The target was a YlxR domain-containing protein from Clostridia.

Target sequence: MKAKKVPMRMCLGCQEMKPKKELLRIVKKAHSDDVQVDLTGKISGRGCYVCRNIDCLEKALKSKRIEKALECPLPENLVDIIRKEVVNEQ

Starting nanobody, numbered sequentially along the chain: QVQLVETGGGLVQPGGSLRLSCTASGFTFSSHGMNWVRQAPGKGLEWLSGISSDGGKTYYADSVKGRFTISRDNAKNTLYLQMNSLQPDDTAVYFCARVDSPDDPGAVDYWGQGTQVTVSS

Every structure, gain, loss and neutral effect described here was computed rather than measured.

## Mutant 1

The first mutant had isoleucine in place of Val108, in the binder's CDR3 loop. The valine lay against target Met8 and Met17 and shared a backbone hydrogen bond with Met8.

Predicted binding was weaker, so the starting sequence remained the working design. Isoleucine kept the hydrogen bond but packed only against Met17, and the binder's framework Trp111 lost its packing with target Val6 and Met17. The extra carbon may have crowded a closely fitted hydrophobic cluster.

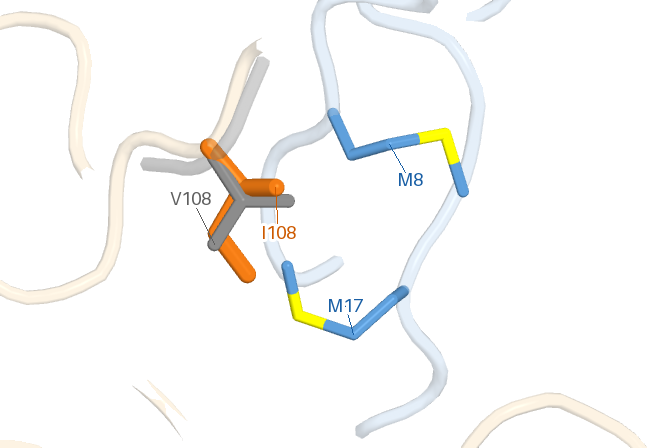
Isoleucine in place of Val108 beside target Met8 and Met17, with the old side chain gray, the new one orange and target residues blue. These views use one predicted model apiece and draw its polar contacts as dashes; the text follows the consensus of the predictions, so the two can differ.

## Mutant 2

Glycine was put in place of Asp109, a CDR3 residue whose backbone was hydrogen-bonded to that of target Val6.

The replacement was predicted to be deleterious. The backbone bond survived, but the salt bridge between binder Asp100 and target Arg9 did not. Asp109 may have helped to set the loop's shape without its side chain contacting the target.

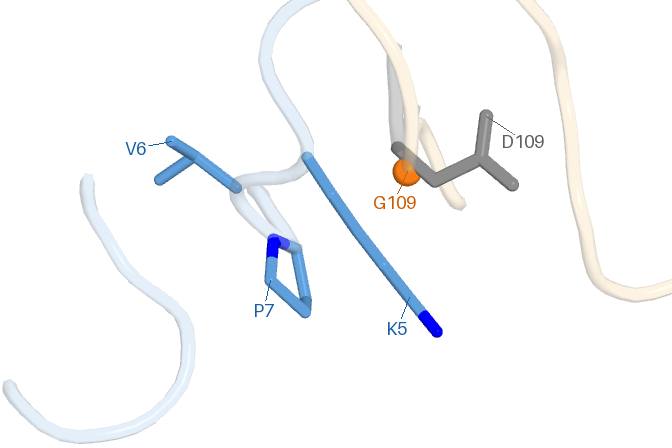
Glycine in place of Asp109, with target Lys5, Val6 and Pro7.

## Mutant 3

Leucine was tried in place of Asp109, the backbone partner of target Val6.

This mutant was predicted to bind worse. Leucine kept the bond and added packing against target Lys5 and Pro7, yet binder Asp100 again lost its salt bridge to target Arg9. Added nonpolar contact apparently could not make up for removing an acid beside this basic stretch of the target.

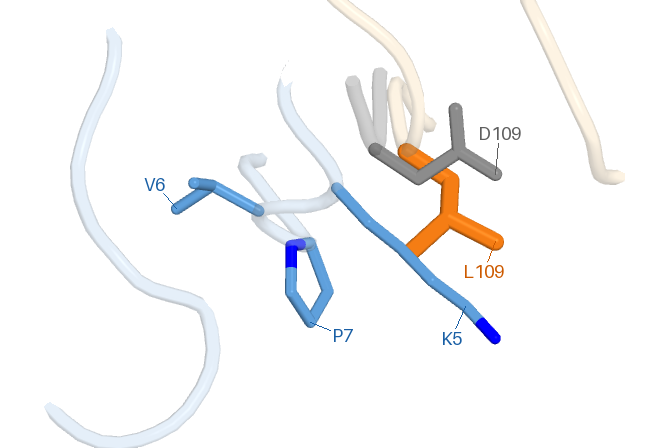
Leucine in place of Asp109, with target Lys5, Val6 and Pro7.

## Mutant 4

This mutant carried arginine in place of Tyr110, a CDR3 residue that rested on target Ala3 and Lys5.

By the model, it was less likely to bind. Arginine reached both residues but brought its positive charge close to that of Lys5. Binder Asp109 lost its hydrogen bond to target Val6, and Trp111 its packing there, suggesting that repulsion had loosened the adjoining segment.

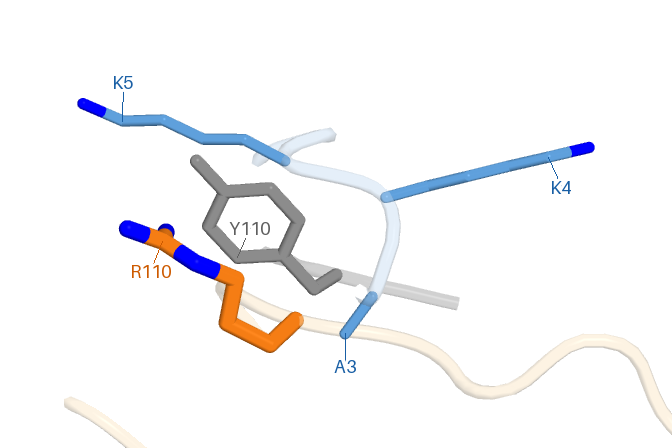
Arginine in place of Tyr110, with target Ala3, Lys4 and Lys5.

## Mutant 5

Methionine was introduced in place of Val108, which sat against target Met8 and Met17.

Predicted binding was much weaker. Methionine reproduced the valine's contacts, but binder Trp111 parted from target Met17, as it had with isoleucine. Crowding was again plausible, although the contacts did not explain the size of the loss.

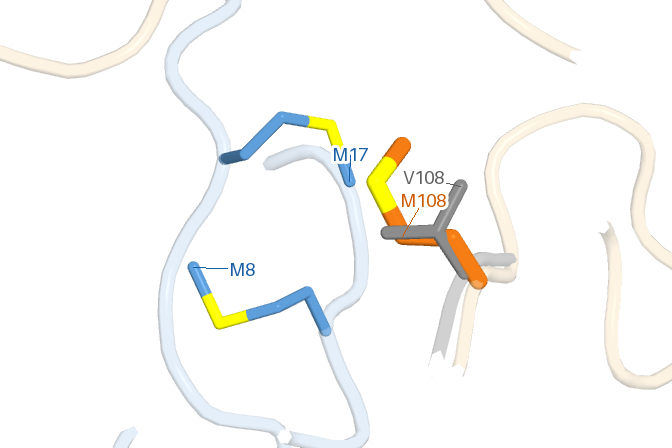
Methionine in place of Val108, with target Met8 and Met17.

## Mutant 6

Threonine in place of Asp109 was combined with serine in place of Tyr110. The aspartate had bonded to the backbone of target Val6, and the tyrosine had covered target Ala3 and Lys5.

The pair was predicted to be strongly deleterious. Thr109 touched target Pro7 but lacked the Val6 bond, and Ser110 only grazed Ala3. Binder Val2, Gln3 and Leu4 also lost contacts with target Met1 and Ala3. The target's N-terminal segment had probably lost support, though neither replacement could be blamed alone.

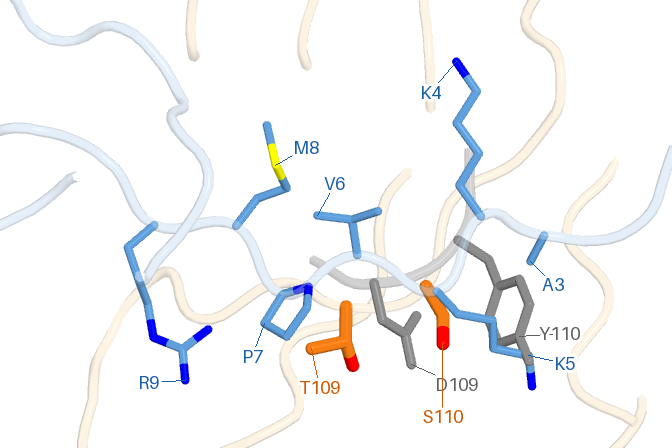
Threonine and serine in place of Asp109 and Tyr110, with target residues Ala3 through Arg9.

## Mutant 7

Earlier in CDR3, glutamate in place of Asp104 accompanied isoleucine in place of Pro105. The aspartate had only brushed target Arg9 and Tyr49, and the proline had made no lasting contact.

Predicted binding was improved, and both replacements entered the working design. Glu104 formed salt bridges with target Arg9 and Arg25, and it packed against and hydrogen-bonded to Tyr49 and the Gly47 backbone. Ile105 settled on target Met10, while framework Trp47 gained a backbone bond to target Gln15. A longer acid suited the arginines and a hydrophobic side chain suited the methionine, but this mutant did not separate their contributions.

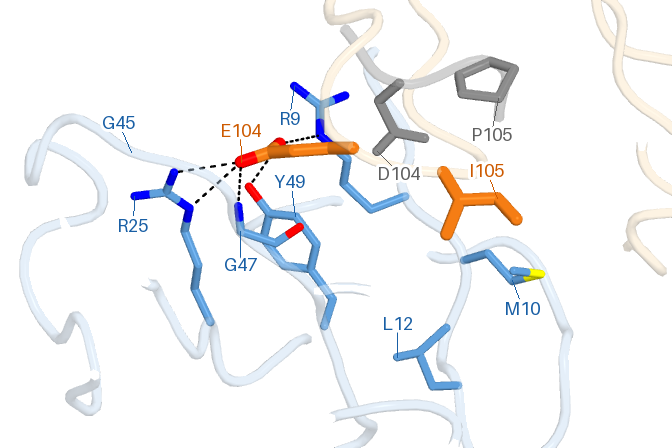
Glutamate and isoleucine in place of Asp104 and Pro105, with target residues including Arg9, Met10, Arg25, Gly47 and Tyr49.

## Mutant 8

Glycine was put in place of Tyr110, whose side chain lay on target Ala3 and Lys5.

The mutant was predicted to bind far worse. Glycine made no stable contact, and binder Val2, Gln3 and Leu4 lost the same contacts as in mutant 6. The tyrosine ring therefore seemed to hold the target's N-terminus against the binder's own.

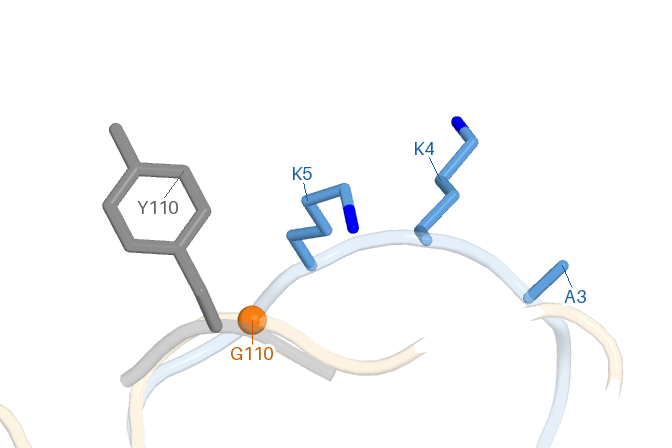
Glycine in place of Tyr110, with target Ala3, Lys4 and Lys5.

## Mutant 9

Next came glutamate in place of Asp103, a CDR3 residue in marginal contact with target Arg46 and Gly47.

Predicted binding was reduced. Glutamate merely skimmed Arg46 without forming a salt bridge, and framework Leu45 came away from target Met8. Lengthening the acid apparently disturbed the fit without finding it a partner.

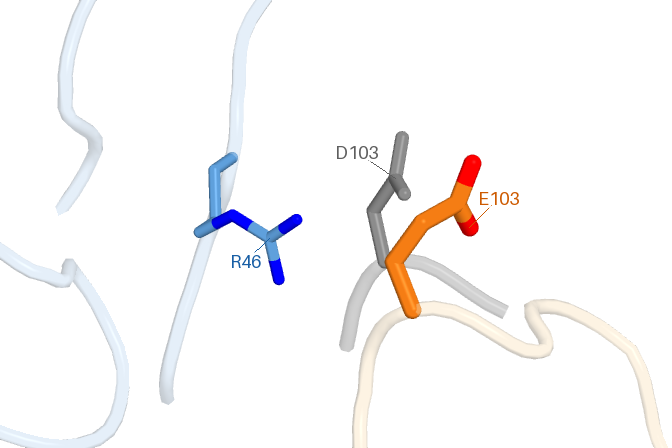
Glutamate in place of Asp103, with target Arg46.

## Mutant 10

This mutant had aspartate in place of Gly106 and threonine in place of Tyr110. The glycine had lightly touched target Met8, Arg9, Met10 and Met17, while the tyrosine had packed against Ala3 and Lys5.

The model made it much less likely to bind. Asp106 lay against Met17, and Thr110 retained only Ala3. Binder Arg98 came close to the like-charged target Lys5, and binder Glu104 lost its bridge to target Arg25. Both a charge among methionines and the missing ring could have contributed.

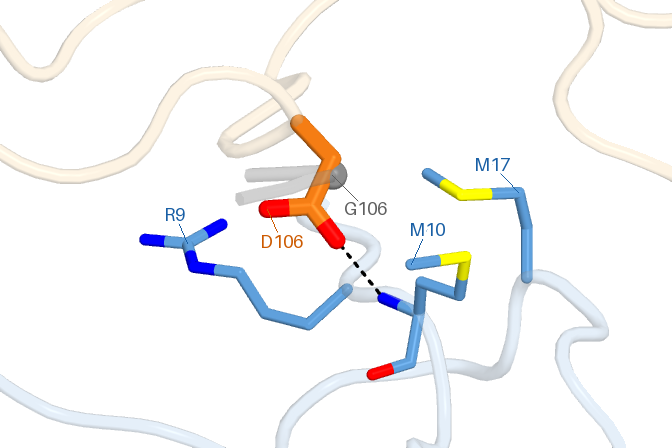
Aspartate in place of Gly106, with target Arg9, Met10 and Met17.

## Mutant 11

Serine was tried in place of Glu104, which bridged target Arg9 and Arg25 and bonded to Gly47 and Tyr49.

Predicted binding was essentially unchanged, and the working design kept glutamate. Serine had no lasting contact and binder Ile105 left target Met10, but binder Gly106 gained a backbone hydrogen bond to that methionine. The loop may have compensated by rearranging, so the glutamate's contacts overstated how much it was needed.

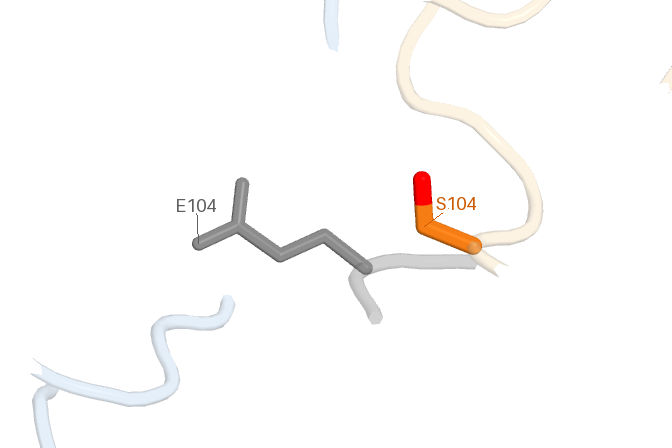
Serine in place of Glu104, with the old binder laid onto the new pose and no target residue close enough to draw.

## Mutant 12

Tyrosine was introduced in place of Asp109, which met target Val6 through its backbone.

The result was weaker predicted binding. Tyrosine kept that bond, packed against target Pro7 and hydrogen-bonded to target Arg9, but binder Asp100 lost its salt bridge to Arg9. Glycine and leucine had cost the same bridge, which strengthened the case for an indirect role of Asp109.

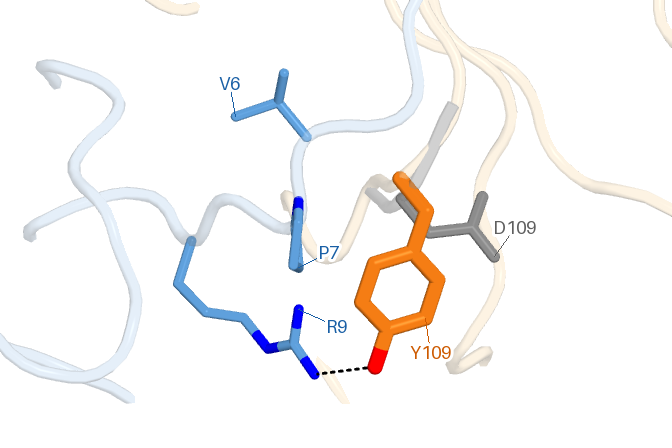
Tyrosine in place of Asp109, with target Val6, Pro7 and Arg9.

## Mutant 13

Leucine was put in place of Asp103, which scarcely reached target Arg46 and Gly47.

The mutant was predicted to bind better and became the working design. Leu103 packed against Arg46 and formed a backbone hydrogen bond with Gly47, while binder Glu104 gave up its own bond to that glycine. Arginine has a nonpolar stem below its charged tip, and this site probably offered packing that neither aspartate nor glutamate could use.

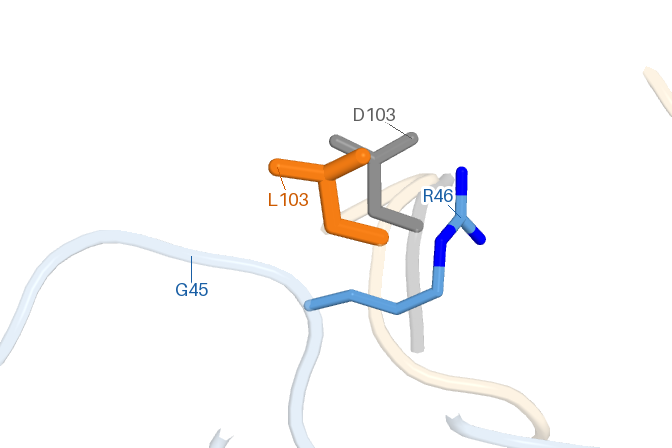
Leucine in place of Asp103, with target Gly45 and Arg46.

## Mutant 14

This mutant carried serine in place of Ala107, a CDR3 residue lying against target Arg9.

The replacement was predicted to be beneficial and was carried forward. Serine stayed against Arg9, binder Asp100 gained packing on the same arginine, and binder Ile105 moved from target Met10 to Ala69. A small polar group may have settled the loop around Arg9, although no new hydrogen bond to the target accounted for the gain.

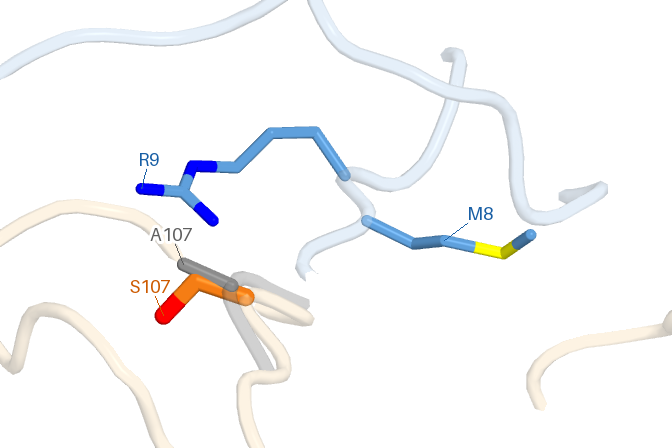
Serine in place of Ala107, with target Met8 and Arg9.

## Mutant 15

Glutamate was tried in place of Tyr110, the packing partner of target Ala3 and Lys5.

Predicted binding was reduced. Despite the nearby lysine, glutamate found no steady partner, and binder Val2 and Gln3 lost their hold on target Ala3 and Met1, respectively. Complementary charge seemed a poor substitute for the ring's broad surface.

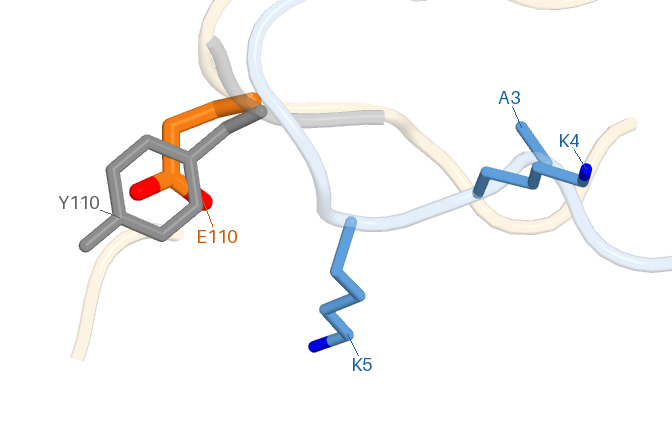
Glutamate in place of Tyr110, with target Ala3, Lys4 and Lys5.

## Mutant 16

Alanine was put in place of Glu104, which engaged target Arg9, Arg25, Gly47 and Tyr49.

This mutant was less likely to bind, by the model. Alanine kept none of those contacts. Binder Gly106 bonded to target Met10, as in mutant 11, but binder Leu103 also detached from target Arg46 and Gly47. That extra loss might explain why alanine was costly when serine, tested before Leu103 was present, had been neutral.

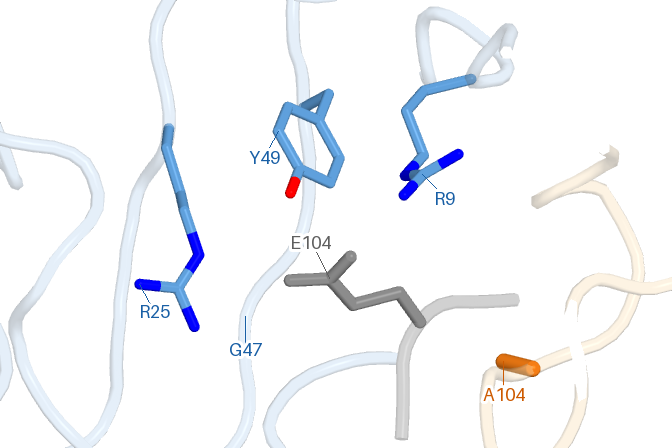
Alanine in place of Glu104, with target Arg9, Arg25, Gly47 and Tyr49.

## Mutant 17

Phenylalanine was introduced in place of Ser107, which rested on target Arg9.

Predicted binding was sharply reduced. The ring still touched Arg9, but binder Leu45, Asp100 and Leu103 lost their packing on target Met8, Arg9 and Arg46, respectively. Its bulk probably pushed the surrounding surfaces apart.

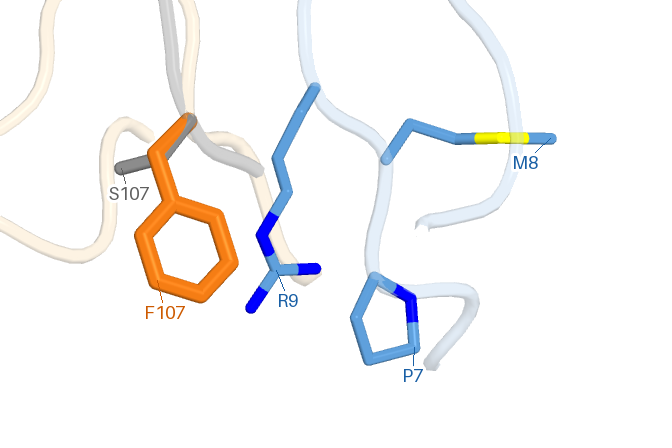
Phenylalanine in place of Ser107, with target Pro7, Met8 and Arg9.

## Mutant 18

Glycine was tried in place of Ser107, again at the contact with target Arg9.

The mutant was predicted to bind much worse. Glycine made only glancing contact with target Met8 and Arg9, and binder Asp100 lost its packing on Arg9. In the framework, Trp47 lost its bond to target Gln15, and Asp62 a salt bridge to target Arg65. The loop seemed to need a small side chain here, perhaps to limit its flexibility.

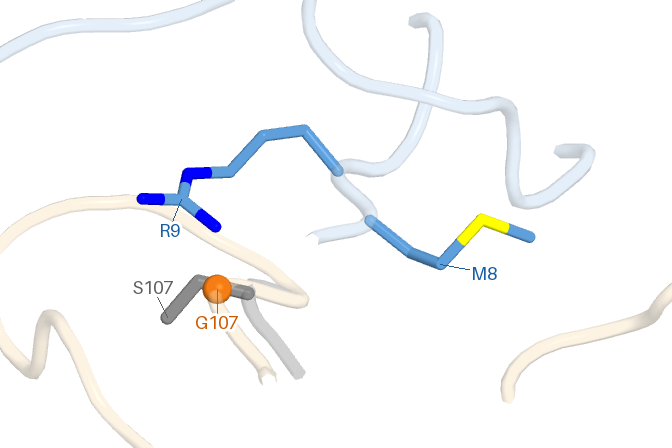
Glycine in place of Ser107, with target Met8 and Arg9.

## Mutant 19

Leucine was put in place of Gly106, which lay just within reach of target Met8, Arg9, Met10 and Met17.

The replacement was predicted to be strongly deleterious. Leucine packed against Met10, but binder Trp47, Asp62 and Leu103 lost their respective contacts with target Gln15, Arg65 and Arg46. Even a side chain chemically suited to methionine seemed to displace the loop, which may have required glycine's small size or backbone freedom.

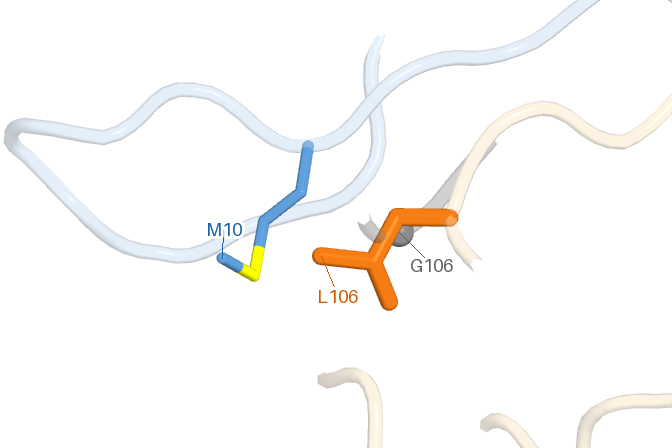
Leucine in place of Gly106, with target Met10.

## The resulting design

The best design was mutant 14, which combined Leu103, Glu104, Ile105 and Ser107. It was predicted to bind far better than the starting nanobody, and its interface was modelled with confidence.

Final sequence: QVQLVETGGGLVQPGGSLRLSCTASGFTFSSHGMNWVRQAPGKGLEWLSGISSDGGKTYYADSVKGRFTISRDNAKNTLYLQMNSLQPDDTAVYFCARVDSPLEIGSVDYWGQGTQVTVSS

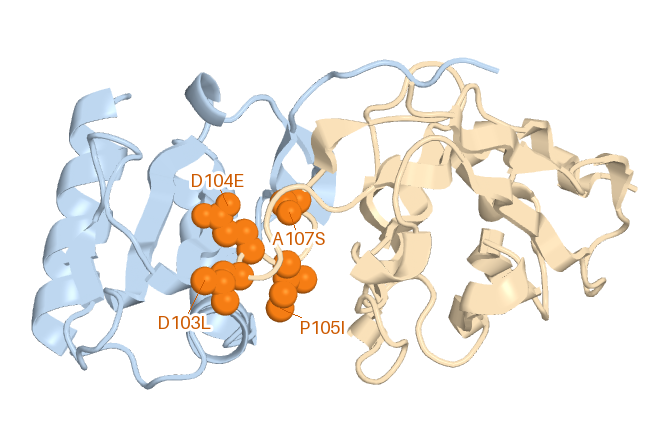
The final complex, with the target pale blue, the binder pale orange and the side chains that differ from the start as orange spheres.

The predictions favored a binder whose residues 108, 109 and 111 paired with the backbone of the target's N-terminal segment, while framework Val37, Leu45, Trp47 and Trp111 covered target Met8, Met10 and Met17. Along this stretch of the binder, they preferred compact valine at 108, aspartate at 109 and the tyrosine ring at 110. The gains came earlier in CDR3, with leucine at 103 against target Arg46, small polar serine at 107 beside target Arg9, and the pairing of hydrophobic Ile105 with Glu104, which reached target Arg9 and Arg25. Serine had been tolerated at 104 in an earlier working design.

The predictions disfavored an acid at 103, alanine at 104, the side chains tried at 106, either bulk or glycine at 107, larger residues at 108, and small or charged residues at 110. A new local contact was generally not favored when it cost contacts elsewhere in the interface.